# Mutating a nanobody against L-threonylcarbamoyladenylate synthase

The site on L-threonylcarbamoyladenylate synthase from Mycobacteriales posed a problem of mixed chemistry. Built largely from loops and strands, it placed nonpolar side chains beside charged groups and exposed backbone. A binder had to cover the former without stripping water from the latter and leaving them unpaired.

The target sequence was: MSRTVDATDPQNREAALDTAANAVKGGRLVVLPTDTVYGIGCDAFDNEAVAALLRAKGRGPDMPVPVLVPSWTTIQGLVREYTYNMRKLVEAFWPGGLSMVVHQAPSLPWNLGDTRGTVMLRMPNQPIALELLERTGPMAVSSANISGQPPATNVQMAEDQLGADVTTYIDGGEAHHGVASTIVDLSSGRPRILREGAATTERVAEVLGMSSAELRGDV

The starting nanobody was: QVQLVESGGGLVQPGGSLRLSCVDSRSPIIGKDANWYRQAPGKERELVAALEFEGLINYADSVKGRFTISRDNAKNTVYLQMRDLKPEDTAVYYCNLYDPRHYTPSPWGQGTQVTVSS

Modelled complex:
Amino acid sequence: MSRTVDATDPQNREAALDTAANAVKGGRLVVLPTDTVYGIGCDAFDNEAVAALLRAKGRGPDMPVPVLVPSWTTIQGLVREYTYNMRKLVEAFWPGGLSMVVHQAPSLPWNLGDTRGTVMLRMPNQPIALELLERTGPMAVSSANISGQPPATNVQMAEDQLGADVTTYIDGGEAHHGVASTIVDLSSGRPRILREGAATTERVAEVLGMSSAELRGDV
Amino acid sequence: QVQLVESGGGLVQPGGSLRLSCVDSRSPIIGKDANWYRQAPGKERELVAALEFEGLINYADSVKGRFTISRDNAKNTVYLQMRDLKPEDTAVYYCNLYDPRHYTPSPWGQGTQVTVSS
């Protein structure tokens, strides 16, 4: 039986987040607001929950699920090595619209799809999401939609698509005009931008001490 | 052969419109992010519009409200509809795909020239 909890009112937020966090810790799917669109998420370390997330979206393991984290200090246990380039990106852009593809720590007990030893990490710039993540730890989170349908900007859109597959819908109001995150690959030698979104190529290149052409792979 | 082929450029007067197309003849575009970039002579390539595979859109500030990115997965085509063109839009326009399944951006094609002049 699914339920919607209201996190828009500060007086309700603690109870809403406790309900959602209990669902996550119980291996269930939740819908949460993010700084882009609403997401569907679960405990990143619960492999049955991740499989259920992919099934709810109608999505195969060939599109690995990103992991959201509550803080940059959380990632030190998730990555093979916390490098200087990672620190520069985190300090400049987190919380916010930059995702990093990095080598995961060996032997992590998770299965996020066909990741080939990598993970995509981001600290979202959304207070409700961060407060949930502080309670749950790292979450596997994808857009709250059936694959191929419009992403959800409010809980009603998410519920119309995902229905009873989700135990708890967190109502954080209307998700505003979010730009998709910028994705930087740090897993294959020289840093490479894979997608420009919220953080411009020029600013990322400046932070990394590279030219924009180098970061795009133009040279 | 070139994986991506851009077309639809040409010479147009200020205030005019053009519709650019980008076709991938070798693989489906479904599930990929689609991007349009441009490069004016003597300048670096810059992002114009991006369409994330789940539908989020980003536009450069200089083109917001004038340009529209879209896709037709059945025709394997990405579009850039350009309206109210200005001389500063003069550039070679390139499309680019990013496949999140493989963390793989596409190589650049030859692009299509857009020239806005009276």
């Amino acid at each position: 039986m699914s339920r919607t909890v209201d996190a828009t009112d500060p007086q309700n937020r603690e109870a809403a987040l406790d309900t959602a966090a209990n669902a996550v810790k119980g291996g269930r799917l939740v819908v949460l607001p993010t700084d882009t669109v609403y997401g569907i998420g679960c405990d990143a370390f619960d492999n049955e929950a991740v499989a259920a997330l992919l099934r709810a979206k109608g999505r195969g393991p060939d599109m690995p699920v990103p992991v959201l984290v509550p803080s940059w200090t959380t990632i030190q246990g998730l990555v093979r090595e916390y490098t200087y380039n990672m620190r520069k990106l985190v300090e400049a852009f987190w919380p916010g619209g930059l995702s990093m593809v990095v080598h995961q720590a060996p032997s992590l007990p998770w299965n996020l799809g066909d990741t080939r030893g990598t993970v995509m990490l981001r600290m979202p710039n959304q207070p409700i999401a961060l407060e949930l993540l502080e309670r749950t730890g790292p979450m596997a989170v994808s857009s709250a939609n059936i694959s191929g349908q419009p992403p959800a900007t409010n809980v009603q859109m998410a519920e119309d698509q995902l229905g009873a597959d989700v135990t708890t819908y967190i109502d954080g109001g209307e998700a505003h005009h979010g730009v998709a995150s910028t994705i930087v690959d740090l897993s294959s030698g020289r840093p490479r931008i894979l997608r420009e979104g919220a953080a411009t190529t020029e600013r990322v290149a400046e932070v990394l001490g590279m030219s924009s052409a180098e970061l795009r792979g133009d040279v | 052969q070139v994986q991506l082929v851009e077309s639809g450029g040409g010479l147009v007067q200020p205030g005019g419109s053009l519709r650019l197309s980008c076709v991938d003849s070798r693989s489906p575009i479904i599930g990929k992010d689609a991007n349009w970039y441009r490069q004016a002579p003597g300048k670096e390539r810059e992002l114009v519009a991006a369409l994330e595979f789940e539908g989020l859109i980003n536009y450069a500030d200089s083109v917001k409200g004038r340009f529209t990115i879209s896709r037709d997965n059945a025709k394997n085509t990405v579009y850039l509809q350009m309206r109210d063109l200005k001389p500063e839009d003069t550039a070679v326009y390139y499309c680019n795909l990013y496949d999140p399944r493989h963390y793989t951006p596409s190589p650049w094609g030859q692009g299509t020239q857009v020239t806005v002049s009276s």

Residues are numbered sequentially along each chain, not by an antibody scheme. Every structure and every verdict of stronger or weaker came from prediction, not measurement. In each round, a script mutated the incumbent, the best design so far.

Round 1. With L56F in CDR2 and Y98L and H102E in CDR3, the nanobody was expected to be a much weaker binder. Its L56 had rested against target V37 and A180, and Y98 against I183 and L194, while H102 only grazed R116. The variant could not be placed reliably, leaving the cause unclear.

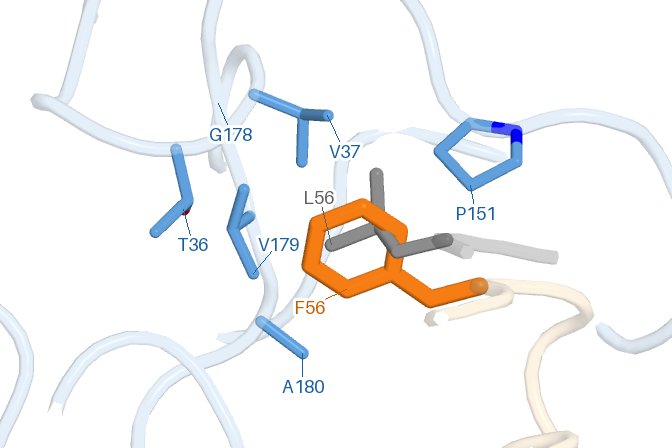
L56F near target V37 and A180, with the old side chain gray, the new one orange and target residues blue. Throughout, dashed lines are the polar contacts of just the one model drawn; the text counts only contacts that most of the models share.

Round 2. F53V and L56F in CDR2, with P100S in CDR3, gave a much weaker predicted binder than the start. Binder F53 had covered target M63, and P100 had brushed P64. No dependable pose emerged, so lost packing at 53 and crowding at 56 were only possibilities.

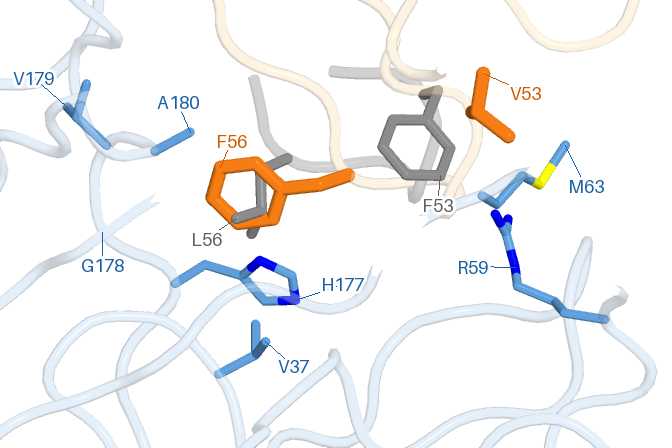
L56F and F53V, with target V37, M63 and A180.

Round 3. The pair L56W and Y98I was expected to make a much weaker binder. Tryptophan kept leucine's partners and added target T36, P151, G178 and V179, but isoleucine held only L194, and binder E54 lost its hydrogen bond to target N145. The broader contact may have disturbed CDR2, or failed to compensate for uncovering target I183.

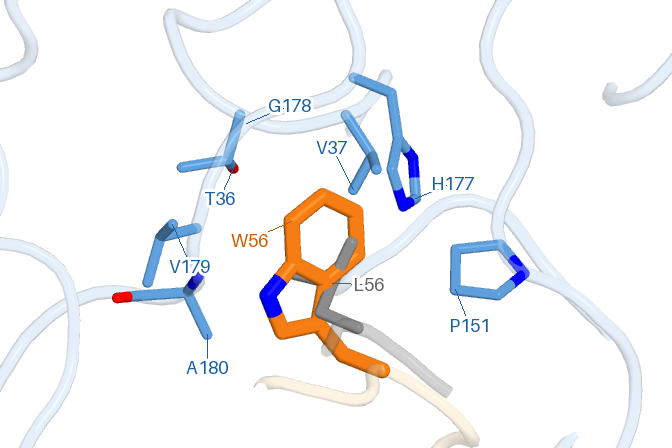
L56W among target T36, V37, P151 and A180.

Round 4. Combining D33E in CDR1 with Y98F and R101H in CDR3 produced a much weaker binder in the prediction. The longer acid kept the salt bridge to target R195, and phenylalanine still met I183 and L194. Histidine touched target M63 and P64, where arginine had touched D62 and M63. These modest shifts did not explain so large a loss.

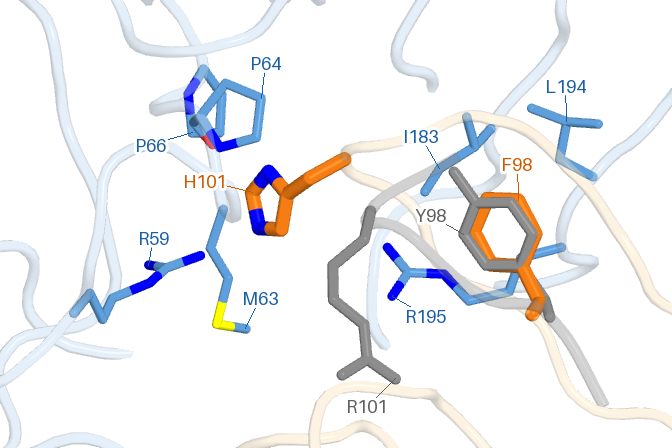
R101H and Y98F, with target M63, P64, I183 and L194.

Round 5. I30S in CDR1 and P105R in CDR3 were expected to give a stronger binder, which became the incumbent. Arginine preserved proline's contact with target L194 and added hydrogen bonds to the backbone of I193 and R216. Backbone carbonyls need donors, which proline cannot supply. This was the likelier source of the gain, since residue 30 made no persistent contact in either form, but the mutations were not separated.

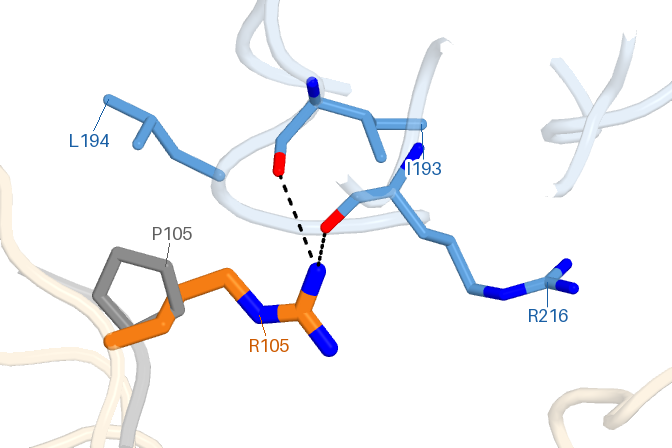
P105R beside target I193, L194 and R216.

Round 6. Adding L56F, R101Y and R105K to that incumbent gave a much weaker predicted binder. Binder L56 had lain against target P151 and A180, and R101 had by now formed a salt bridge with target D62. Tyrosine lacks that charge, and lysine has fewer donors than arginine, but without a trustworthy pose these explanations remained conjecture.

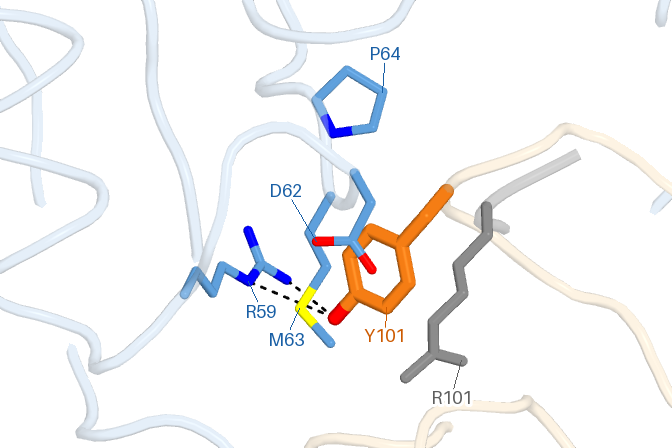
R101Y near target D62, M63 and P64.

Round 7. The variant carrying D33N, F53L and E54W was expected to be a much weaker binder. It found no well-defined position. Two acids had been removed: D33, paired with target R195, and E54, paired with K57 and R59. Losing those charges plausibly mattered, as might shrinking F53, which had leaned on target R59 and M63.

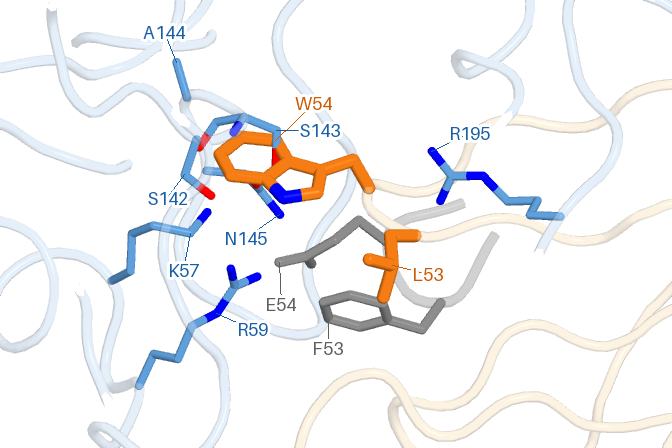
E54W and F53L laid onto the earlier design's pose, near target K57, R59 and N145.

Round 8. F53M with R101P yielded a much weaker binder by prediction. Methionine kept target M63 but lost R59. Proline stayed against target D62 and M63 and gained a backbone hydrogen bond to R116, while binder Y103 bonded to target T118. These additions apparently could not offset the lost D62 salt bridge, the missing ring or a stiffer loop.

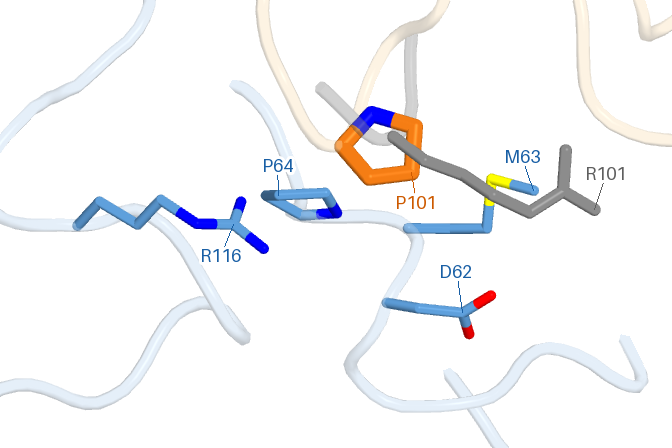
R101P with target D62, M63 and R116.

Round 9. A much weaker binder was expected from E52Q in CDR2 together with Y98V. Glutamine retained target A180 and added R195, whereas valine reached L194 but not I183. As in round 3, a short branched residue seemed unable to span the surface that tyrosine covered.

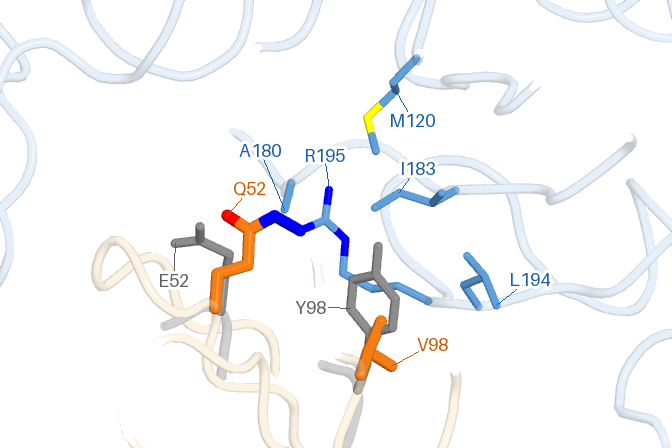
Y98V and E52Q, with target A180, I183, L194 and R195.

Round 10. E54N and Y98L were computed to make a much weaker binder, with no reliable placement. Neutral asparagine could not reproduce the salt bridges to target K57 and R59, and leucine offered less surface for I183 and L194. Either could have contributed.

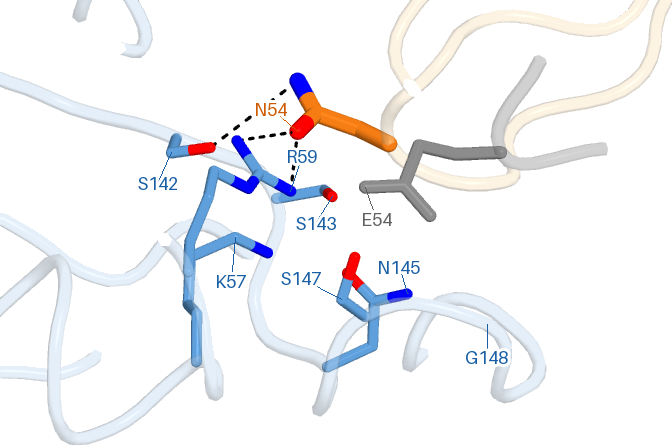
E54N near target K57, R59 and N145.

Round 11. With G31W in CDR1 and I57D in CDR2, the design was expected to be a weaker binder. Glycine had skimmed target M63, and tryptophan instead met S147, while aspartate gave up isoleucine's faint contact with V179. Binder R45 and E52 gained salt bridges to target D218 and R195, so the contacts did not account for the decline.

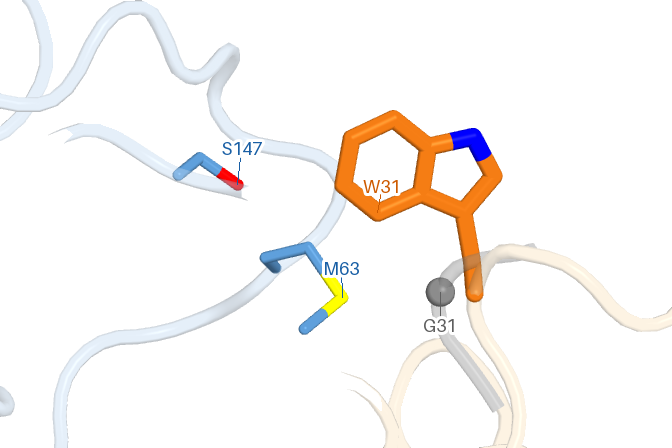
G31W with target M63 and S147.

Round 12. The CDR3 mutations Y98E and Y103L gave a much weaker predicted binder. Glutamate touched target L194 and R195 and hydrogen-bonded to the R195 backbone, but abandoned I183. Leucine kept target V101 and L194 but lost M120, and binder R105 slipped off L194. New polar contacts, including a salt bridge from binder E52 to R195, seemed a poor exchange for nonpolar cover.

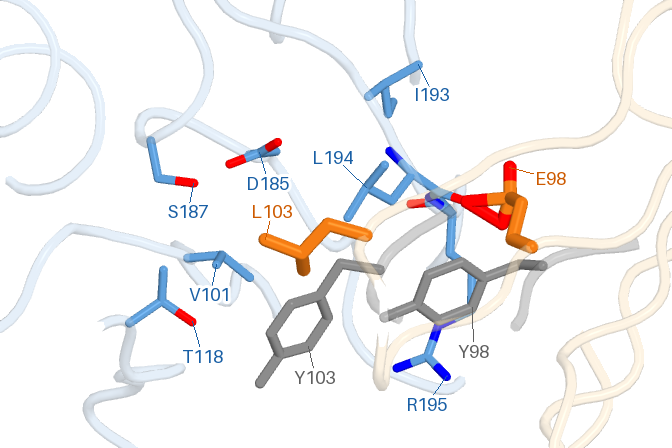
Y103L and Y98E, with target V101, L194 and R195.

Round 13. E52W, with D99S in CDR3, was expected to give a stronger binder, and both were carried forward. Glutamate had touched target A180, while tryptophan spread across V179, A180, R195 and G197, where small residues and an arginine plausibly suited a broad ring. Its neighbours adjusted: F53 moved from target R59 and M63 to V37, and E54 lost its bridge to K57. Framework R45 gained packing with target R216 and a bridge to D218. Residue 99 had no lasting contact before or after, though an indirect contribution remained possible.

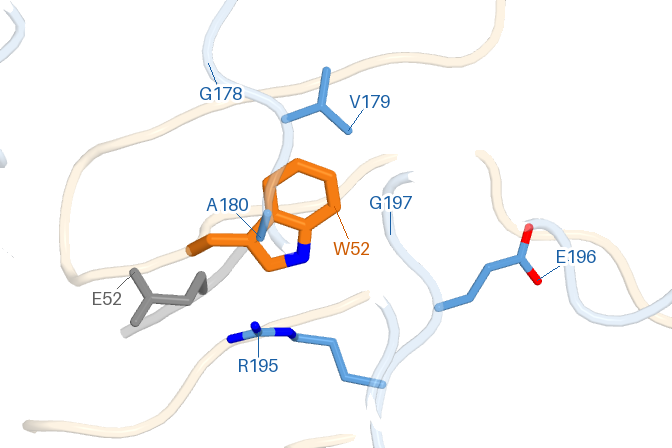
E52W with target V179, A180, R195 and G197.

Round 14. A34P, I57T and H102G, one in each CDR, made a stronger predicted binder and the next incumbent. Neither 34 nor 57 engaged the target steadily in either form. Histidine had hydrogen-bonded to target D114 and R116, whereas glycine merely grazed D62. Binder R45 also lost its bridge to target D218, and E54 a hydrogen bond to G148. The contacts did not explain the gain, which may have come from loop conformation.

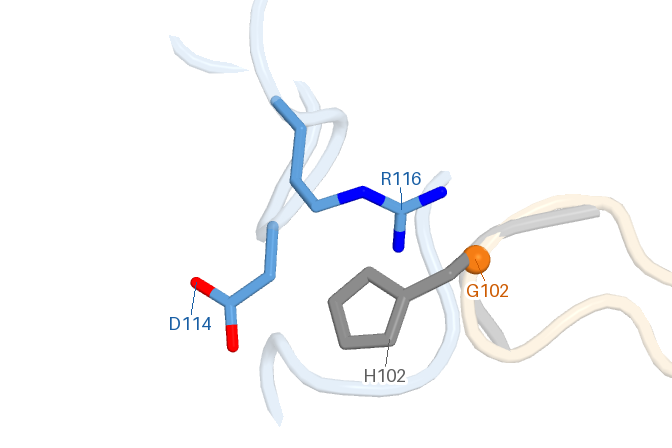
H102G near target D114 and R116.

Round 15. After N58R in CDR2 and P100F, the nanobody was expected to be a comparable binder, and the incumbent stayed. Arginine exchanged asparagine's slight contact with target V179 for a hydrogen bond to the H177 backbone. Phenylalanine sat on target M63 as proline had, so its extra bulk found no new partner.

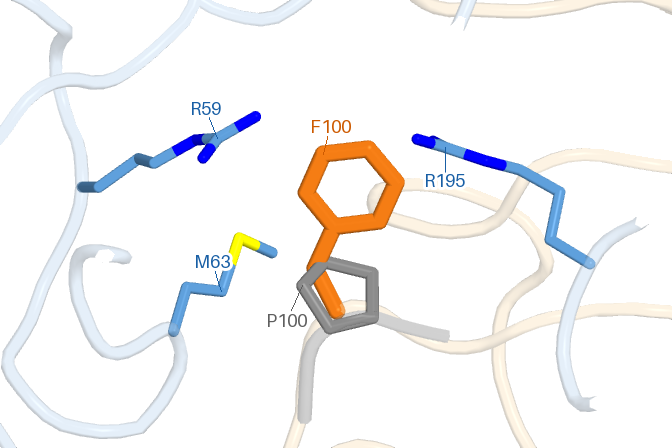
P100F with target R59, M63 and R195.

Round 16. D33Y, Y98L and R105G were expected to yield a much weaker binder. No credible pose was obtained. The mutations removed the acid facing target R195, the ring over I183, L194 and R195, and the donors to the I193 and R216 backbone, probably undoing much of the hold on that strand.

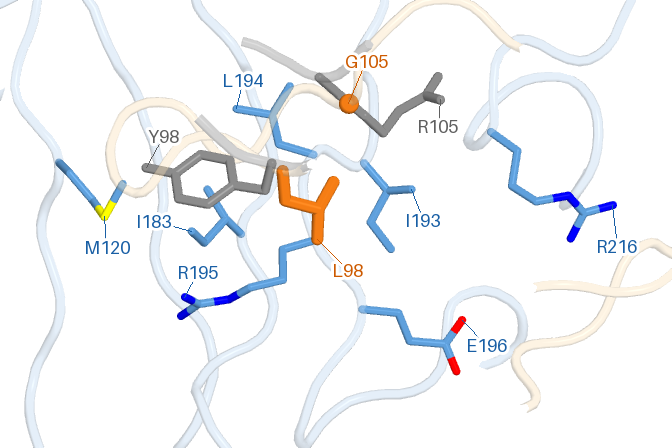
Y98L and R105G laid onto the earlier design's pose, near target I183, I193, L194 and R216.

Round 17. The prediction for D33W, W52L and P100Y was a much weaker binder, and its placement was uncertain. Binder D33 and W52 had both engaged target R195, so that arginine presumably lost its countercharge and a covering ring together. The effect of tyrosine at 100, where proline had met target M63, could not be separated.

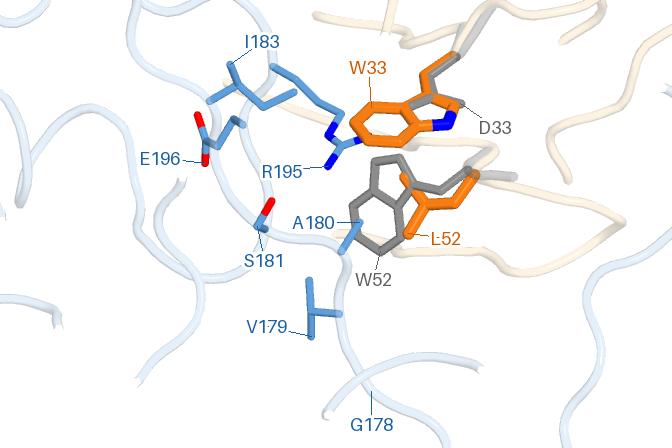
W52L and D33W laid onto the earlier design's pose, near target V179, A180 and R195.

Round 18. G31S with P100K was expected to be a weaker binder and was not kept. Serine turned glycine's glancing contact with target M63 into packing. Lysine, like proline, touched M63, but brought a positive charge close to target R59. That repulsion may have outweighed new bonds from binder R45 to target D218 and from Y103 to the target P64 backbone.

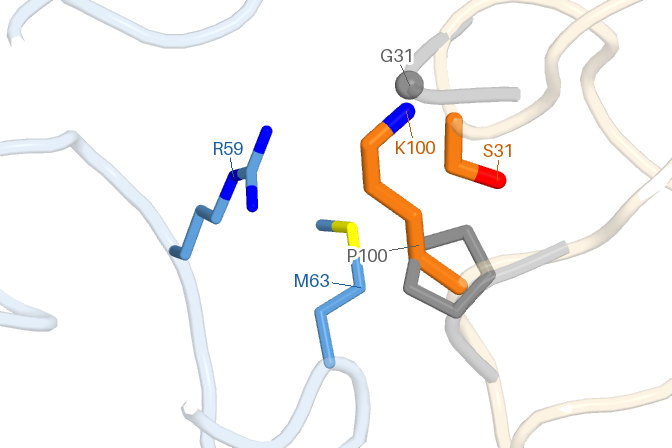
P100K and G31S, with target R59 and M63.

The best design came from round 14 and carried I30S, A34P, E52W, I57T, D99S, H102G and P105R. It was expected to be a much stronger binder than the start, with a confidently modelled interface.

Its sequence was: QVQLVESGGGLVQPGGSLRLSCVDSRSPISGKDPNWYRQAPGKERELVAALWFEGLTNYADSVKGRFTISRDNAKNTVYLQMRDLKPEDTAVYYCNLYSPRGYTRSPWGQGTQVTVSS

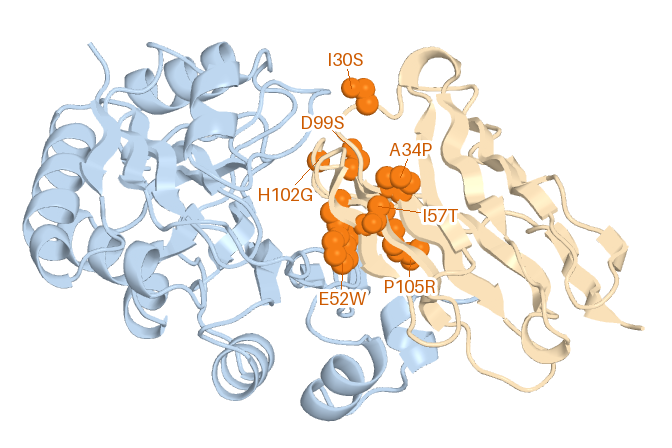
The final complex, with the target pale blue, the binder pale orange and side chains that differ from the start as orange spheres.

The predictions favored a binder organized around target I193, L194 and R195. That meant aspartate at 33 to pair with R195, tryptophan at 52 to cover R195 and the adjoining loops, tyrosine at 98 to span I183 and L194, and arginine at 105 to reach exposed backbone. Around this core, binder F53 and Y103 supplied aromatic packing, R101 paired with target D62, and framework E44, R45 and W108 held target R216 and D218. Glycine sufficed at 102, and E54 ended without its original salt bridges.

The predictions disfavored designs with aromatic residues at 56, replacements for D33, F53, Y98 or R101, or lysine at 100 near target R59. Those mutations always came with others, so each is a caution rather than an isolated effect. Overall, the models favored matched charges, covered nonpolar patches and satisfied backbone over simply touching more of the target.